Scientist: The target is a DUF2750 domain-containing protein from the Rhizobium/Agrobacterium group: MKEESVSKIKQILPATENWYRVLGSKDAPQFERVIFWAIVNDGEGDVVVGVPRENIGVIGAVSEWLSDVAGYIEIEPSQVSWLAEHPEELEQYNLVWGEG

The starting nanobody, numbered sequentially along its chain, is: QVQLQESGGGLVQAGGSLRLSCTTSGFTDNINVISWFRQAPGEEREFVGAIPIPSGLTDYADSVKGRFTISRDNAKNTFYLQMNSLKTEDTAVYYCAAQKNLGGRFYGADDVDYWGQGTQVTVSS

Co-folded model of the target and the binder:
């Protein structure tokens, strides 16, 4: 348990393109629009995270979010509903599901 | 398949500048990080800097911060390492590297998926 370690944001910039982080399961994907990109040191090294609006203000848990994220894709907002209903089309994006 | 080709290495005097290029080709739509490493004789490969492609952020090893800059030219699928204020300890073979998985520790050589062939940089006093 990493109760002593607090993730530290080293750099952060607004996202300027339609990136989404993909969560959930292969059969029921969830999509969250990335509004910032950050480099975070999680006590073991630097990682890149996409920060969605839903997670603004939850800074200390950023490294834990990576374990639930299947990956990041760049799509038009109009595609989100369609991909949610056709999850087989996500295989082209090299997502990694189910890692804990 | 993804291919990386470095160019621009050579001999330069201390205090000088040099720009390395890394041209990417092949299956690049799944590449999420481009980075530079270097290896001096008898040493392990050392991280120099990285650009995670979706973000455009850059990060550098402390030993080169402020002297080296990574940039990109998307029209040419090319990434650059601009090296200024060069020191003799910068002498090494410089490698361009690519990583597919954005969520891993992209600053370690073990996480690299593709390596270029390397280009020699020699800094003379």
């Amino acid at each position: 348990m990493k109760e002593e370690s607090v993730s530290k944001i080293k750099q952060i910039l607004p996202a300027t393109e339609n990136w989404y982080r993909v969560l959930g399961s292969k059969d029921a994907p969830q999509f969250e629009r990335v509004i910032f990109w950050a480099i975070v040191n999680d006590g073991e090294g630097d990682v890149v995270v996409g920060v969605p609006r839903e997670n603004i203000g939850v800074i200390g848990a950023v490294s834990e979010w990576l374990s639930d994220v299947a990956g990041y894709i760049e799509i038009e907002p109009s595609q989100v509903s369609w991909l949610a209903e056709h999850p087989e089309e996500l295989e082209q994006y090299n997502l990694v599901w189910g890692e804990g | 398949q993804v291919q990386l080709q470095e160019s621009g290495g050579g001999l330069v005097q201390a205090g000088g500048s040099l720009r390395l290029s890394c041209t990417t080709s092949g299956f690049t739509d799944n590449i999420n990080v481009i980075s530079w490493f270097r290896q001096a004789p008898g040493e392990e490969r050392e991280f120099v800097g990285a650009i995670p492609i979706p973000s455009g952020l850059t990060d550098y090893a402390d030993s080169v911060k402020g002297r080296f800059t990574i940039s990109r030219d998307n029209a040419k699928n090319t990434f650059y390492l601009q090296m200024n204020s060069l020191k003799t300890e910068d002498t090494a073979v410089y490698y361009c590297a690519a990583q597919k998985n954005l969520g891993g520790r992209f600053y370690g050589a073990d996480d690299v998926d593709y390596w270029g062939q390397g280009t020699q940089v020699t800094v003379s006093s």

Colleague: Every structure and binding effect here is a computational prediction rather than a measurement.

Scientist: Is the Y107R mutant predicted to bind more strongly or more weakly than the starting nanobody?

Colleague: More strongly, so it becomes the working design. The starting nanobody has no reliable placement on the target. With arginine at this CDR3 position, the binder rests against target D46 and forms a salt bridge with it. That pairing, which tyrosine cannot make, probably outweighs the nearby positive charge of target K10.

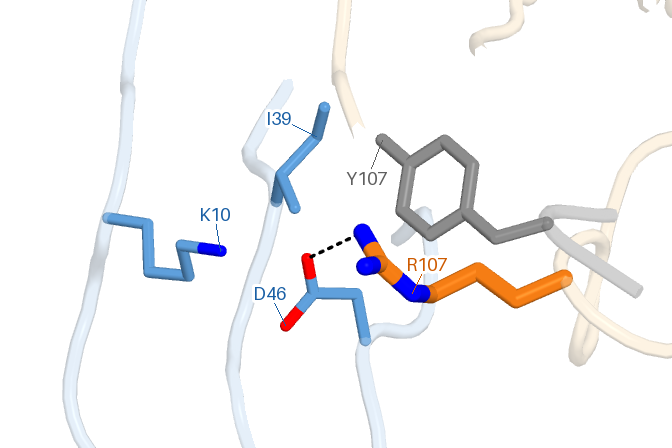
Y107R with target K10, I39 and D46, showing the old side chain in gray, the new in orange and target residues in blue. Throughout, dashed lines are the polar contacts of just the one model drawn; only those that persist from model to model count as bonds in the text.

Scientist: True or false: P52Y changes the working design's predicted binding very little.

Colleague: False; predicted binding deteriorates, and proline stays. Binder P52, in CDR2, lies against target V48, whereas the mutant has no dependable pose. A large aromatic ring may not fit the space beside that valine.

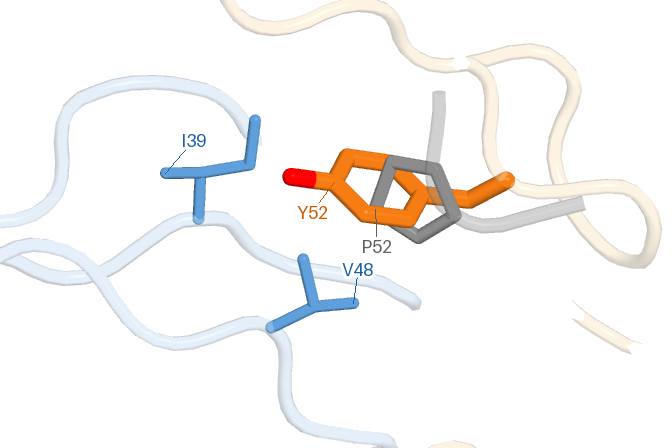
P52Y with target I39 and V48.

Scientist: Should L57I be avoided?

Colleague: Yes, computed binding drops, so leucine remains. Binder L57, also in CDR2, nestles among target Q11, L13, W37, A38 and I39, a largely hydrophobic patch. The mutant cannot be placed with confidence. Isoleucine is similarly greasy but branches nearer the backbone, which suggests that shape matters here.

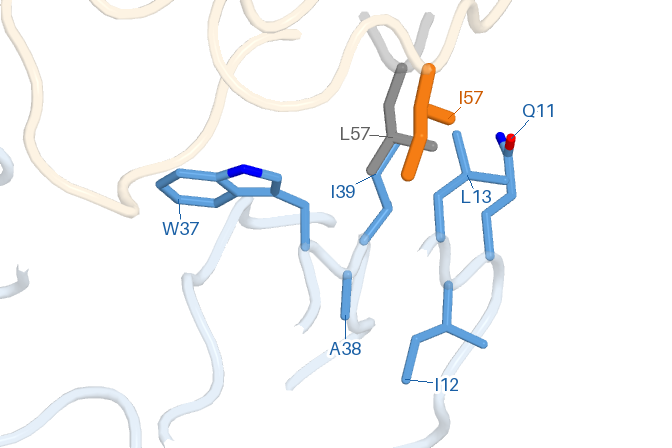
L57I with target Q11, L13, W37, A38 and I39.

Scientist: Is F106E predicted to improve on the working design?

Colleague: No, it is a large step backward and is dropped. The ring of binder F106, in CDR3, covers target I39, D46, V47 and V48. With glutamate, no convincing complex emerges. The swap likely gives up hydrophobic contact while bringing a negative charge toward target D46.

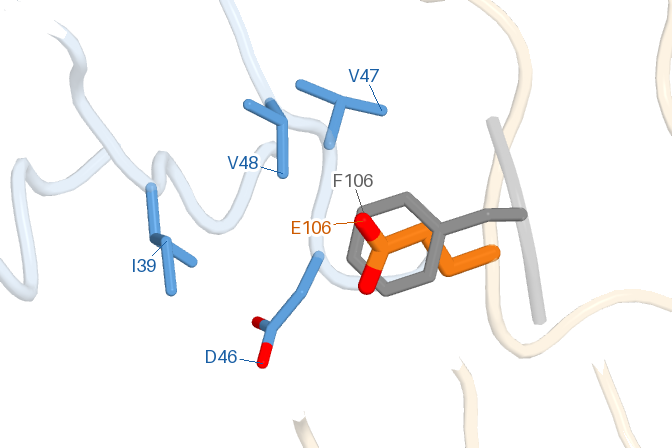
F106E with target I39, D46, V47 and V48.

Scientist: Is P54A/D59Q expected to be a stronger or weaker binder?

Colleague: Much weaker, with no settled pose, and neither CDR2 swap is kept. Binder P54 sits against target W19 and W37. Binder D59 touches target I39 and forms a salt bridge with target K10, though it also lies near the negative target D46. Alanine offers the tryptophans less surface and loosens the backbone, while glutamine removes the charge. Either or both could be responsible.

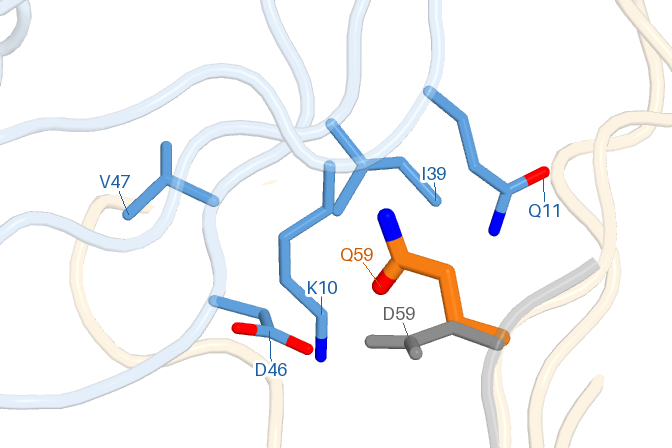
D59Q, with the mutant laid onto the earlier design's pose, beside target K10, Q11, I39 and D46.

Scientist: True or false: N101R makes little difference to modelled binding.

Colleague: False; modelled binding improves, and the swap joins the working design. Binder N101, in CDR3, only grazes target V96, while arginine hydrogen-bonds to the backbone of target A70. Its longer reach plausibly explains the gain, though other contacts shift too. Binder L102 moves from target V48 to W19, and binder R107 is no longer close to target K10.

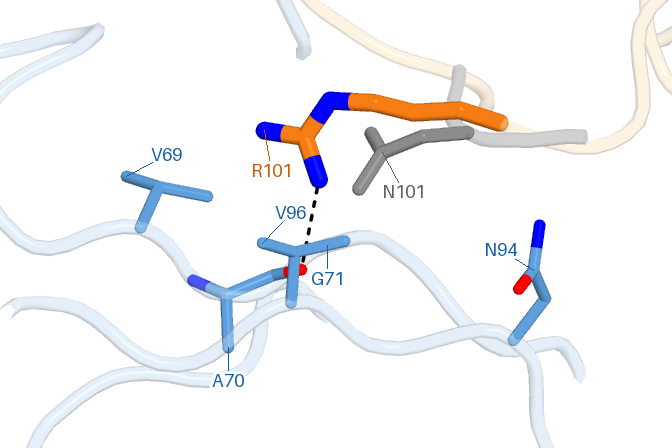
N101R with target V69, A70, N94 and V96.

Scientist: Should P54T/S55N/G103H/R107Q be avoided?

Colleague: Yes, predicted binding falls sharply, and the working design stands. In CDR2, binder P54 meets target W19 and W37, and binder S55 meets W37 too. In CDR3, binder G103 brushes target V48 and Y72, and binder R107 pairs with target D46. The mutant has no trustworthy placement. Glutamine cannot preserve the salt bridge, histidine may crowd the glycine's spot, and the CDR2 swaps may fit the tryptophans poorly, but these effects cannot be separated.

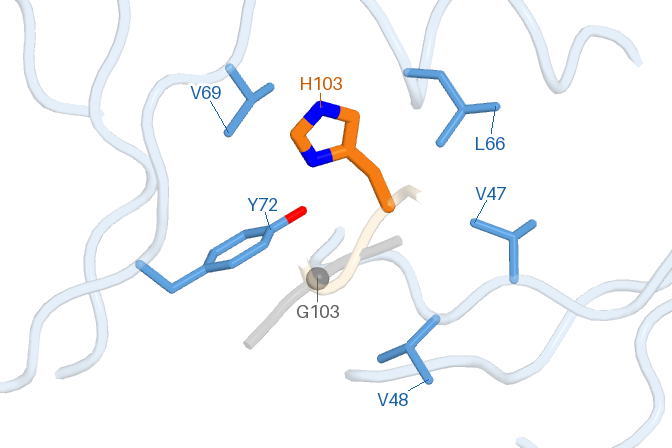
G103H with target V47, V48, L66, V69 and Y72.

Scientist: Do the predictions make S55I/L57Q/G103Y/G104V an improvement?

Colleague: No, a major setback, so it is set aside. The working design has S55 against target W37, L57 in the hydrophobic patch, G103 skimming target V48 and Y72, and G104 sharing a backbone hydrogen bond with target V48. The mutant finds no clear pose. Polar glutamine may suit the patch badly, and the other swaps add bulk where small residues approach the target. No single swap can be blamed.

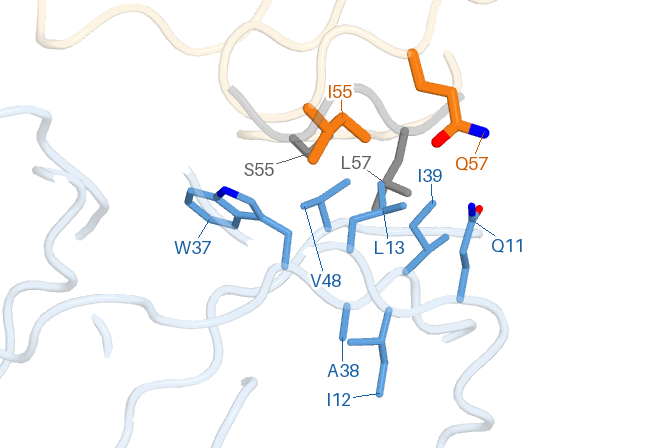
L57Q and S55I with target Q11, L13, W37, A38 and I39.

Scientist: Does N32K/L57M/G104V/R105Y come out stronger or weaker in predicted binding?

Colleague: Stronger, and all four swaps carry forward. In CDR1, binder K32 lies against target W19, which asparagine hardly reaches. Binder M57 keeps leucine's partners and adds target I12, perhaps because its flexible chain molds to the patch. Binder R105 has a salt bridge to target D42, a hydrogen bond to the backbone of G45 and contact with V47. Tyrosine instead hydrogen-bonds to D42 and rests on all three.

Binder V104 only brushes target D46, V47 and V48, and the backbone hydrogen bond with V48 passes to binder G103. Elsewhere, binder L102 returns from target W19 to V48, binder D59 loses its packing against target D46, and binder R107 is near target K10 again. The credit belongs to the combination, which does show that valine can be accommodated at 104.

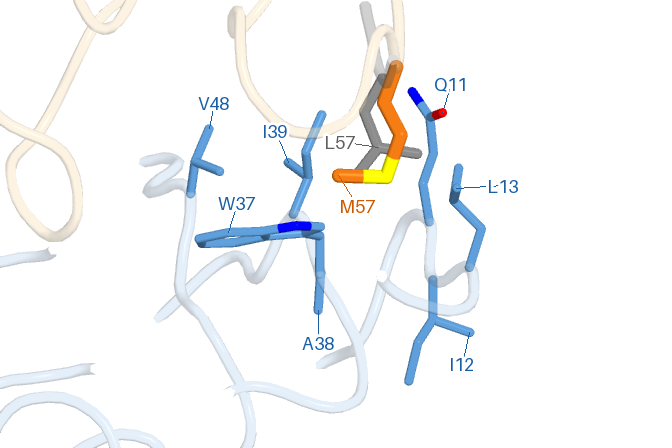
L57M with target Q11, I12, L13, W37, A38 and I39.

Scientist: True or false: the reversal R107Y leaves computed binding nearly unchanged.

Colleague: False; computed binding deteriorates severely, so arginine stays. Tyrosine cannot make the salt bridge to target D46, and the pose becomes uncertain. Even with the other accepted swaps present, the interface appears to depend on this arginine, despite its closeness to target K10.

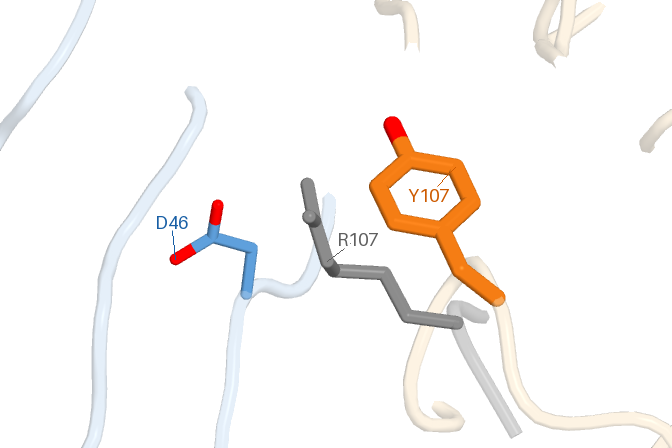
R107Y with target D46.

Scientist: Should N30H be avoided?

Colleague: Not necessarily; it is predicted to be neutral, and the working design keeps asparagine. Binder N30, in CDR1, has only a glancing contact with target N94. Histidine sits more fully against it, but that extra contact brings no evident benefit.

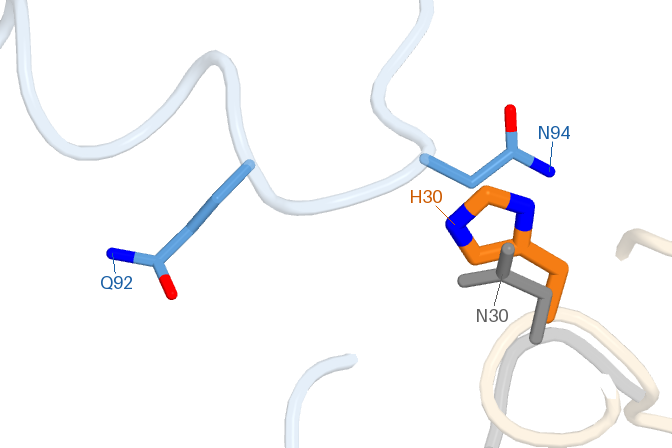
N30H with target Q92 and N94.

Scientist: Is F106S an improvement, according to the predictions?

Colleague: No, it is far worse, and phenylalanine is retained. Serine is too small and polar to replace the ring over target I39, D46, V47 and V48, and the mutant lacks a reliable pose. Since uncharged serine and charged glutamate both fare badly, losing the large hydrophobic surface is the likely common cause.

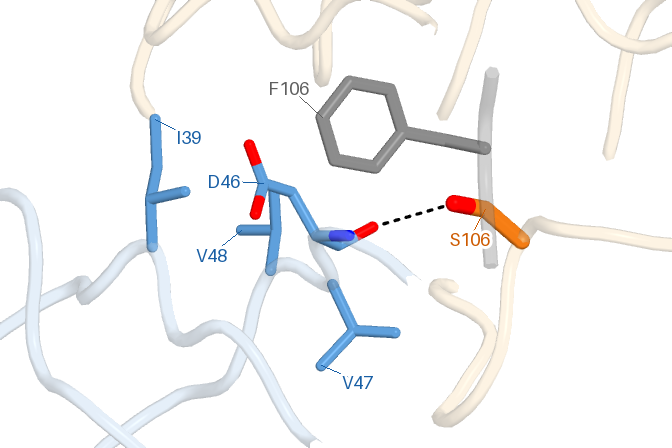
F106S with target I39, D46, V47 and V48.

Scientist: Is V33I/P52V modelled as a stronger or weaker binder than the working design?

Colleague: Stronger, and both swaps are adopted. Binder V33, in CDR1, has no consistent target contact, while the longer isoleucine just reaches target V48. Binder V52 leans on V48 as proline does. Together with the tyrosine result, this suggests that position 52 suits a compact nonpolar residue. The contacts change too little to explain the gain clearly, and neither swap is tested alone.

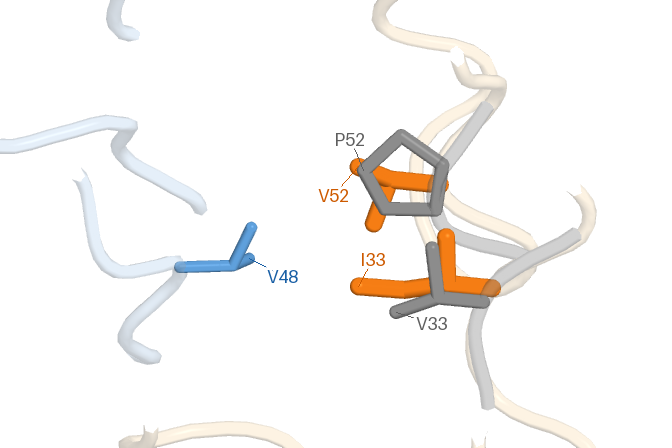
P52V and V33I with target V48.

Scientist: True or false: S55A has little effect on predicted binding.

Colleague: True, and serine stays. Either side chain at this CDR2 position rests against target W37, so the hydroxyl seems dispensable. The mutant also loses the hydrogen bond from binder R101 to the backbone of target A70, with no clear net cost.

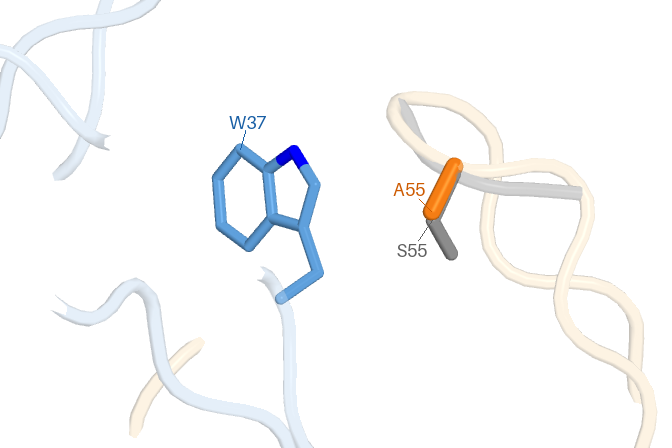
S55A with target W37.

Scientist: Is K100V a swap to avoid?

Colleague: Not necessarily; expected binding is about level, and lysine remains. Binder K100, in CDR3, lies along target N94, which the shorter valine scarcely reaches. The bond from binder R101 to target A70 disappears here too. Neither contact looks essential in this design, so that bond may not be the whole reason N101R helps.

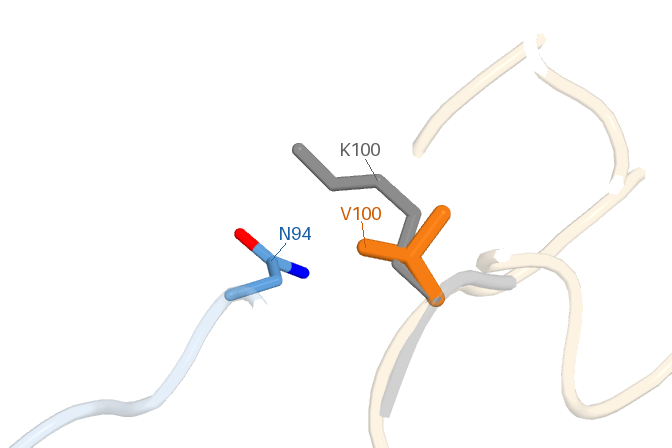
K100V with target N94.

Scientist: Is T58N/Y105L predicted to be a step forward?

Colleague: No, it is roughly equal and is not taken up. In CDR2, binder position 58 keeps its backbone hydrogen bond to target Q11 with either residue. In CDR3, binder Y105 hydrogen-bonds to target D42 and spreads over D42, E44, G45 and V47, whereas leucine retains only G45. Meanwhile, binder K32 gains contact with target Y72 and a hydrogen bond to its backbone, and binder R107 is no longer near target K10. Those shifts may offset the losses.

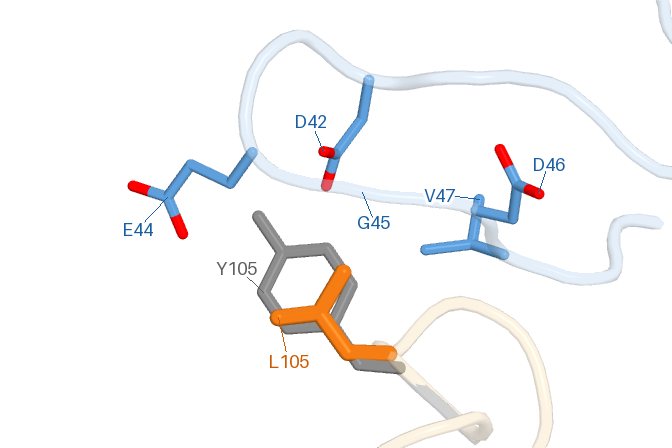
Y105L with target D42, E44, G45 and V47.

Scientist: Which design comes out best overall?

Colleague: The one carrying N32K/V33I/P52V/L57M/N101R/G104V/R105Y/Y107R. It has a confidently modelled interface and is predicted to bind far better than the starting nanobody. Its sequence is: QVQLQESGGGLVQAGGSLRLSCTTSGFTDNIKIISWFRQAPGEEREFVGAIVIPSGMTDYADSVKGRFTISRDNAKNTFYLQMNSLKTEDTAVYYCAAQKRLGVYFRGADDVDYWGQGTQVTVSS

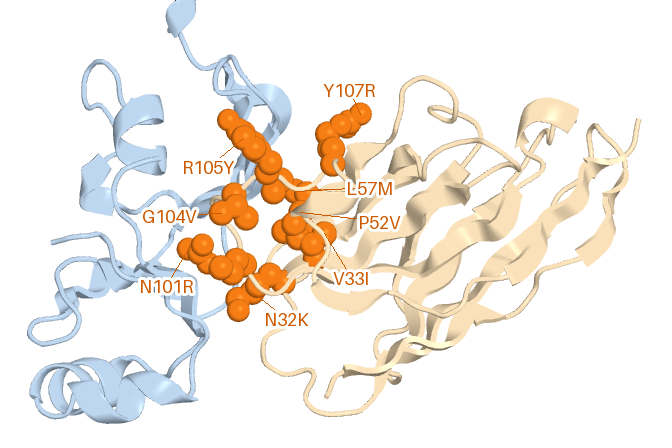
The whole final complex, with the target pale blue, the binder pale orange and side chains that differ from the start as orange spheres.

Scientist: What does this target want from a binder?

Colleague: The predictions favor hydrophobic coverage around target W37, I39 and V48, together with a salt bridge to target D46. The clearest preferences are in CDR3, where binder R107 supplies that bridge and F106 a large nonpolar ring. In CDR2, they favor methionine or leucine at 57 and a compact residue such as valine or proline at 52.

The modelled interface also has binder P54 and K32 against target W19, binder L102 against target W37, V48 and Y72, and the backbone of binder G103 bonded to target V48, though none of these is tested in isolation. Arginine is favored over asparagine at binder position 101. Positions 30, 55 and 100 tolerate their single swaps, and 58 and 105 tolerate their paired one.

The predictions argue against tyrosine at binder position 107 or 52, serine or glutamate at 106, and isoleucine at 57. Replacing P54, enlarging G103, or putting glutamine at 57, 59 or 107 also calls for caution, although that evidence comes only from combined swaps.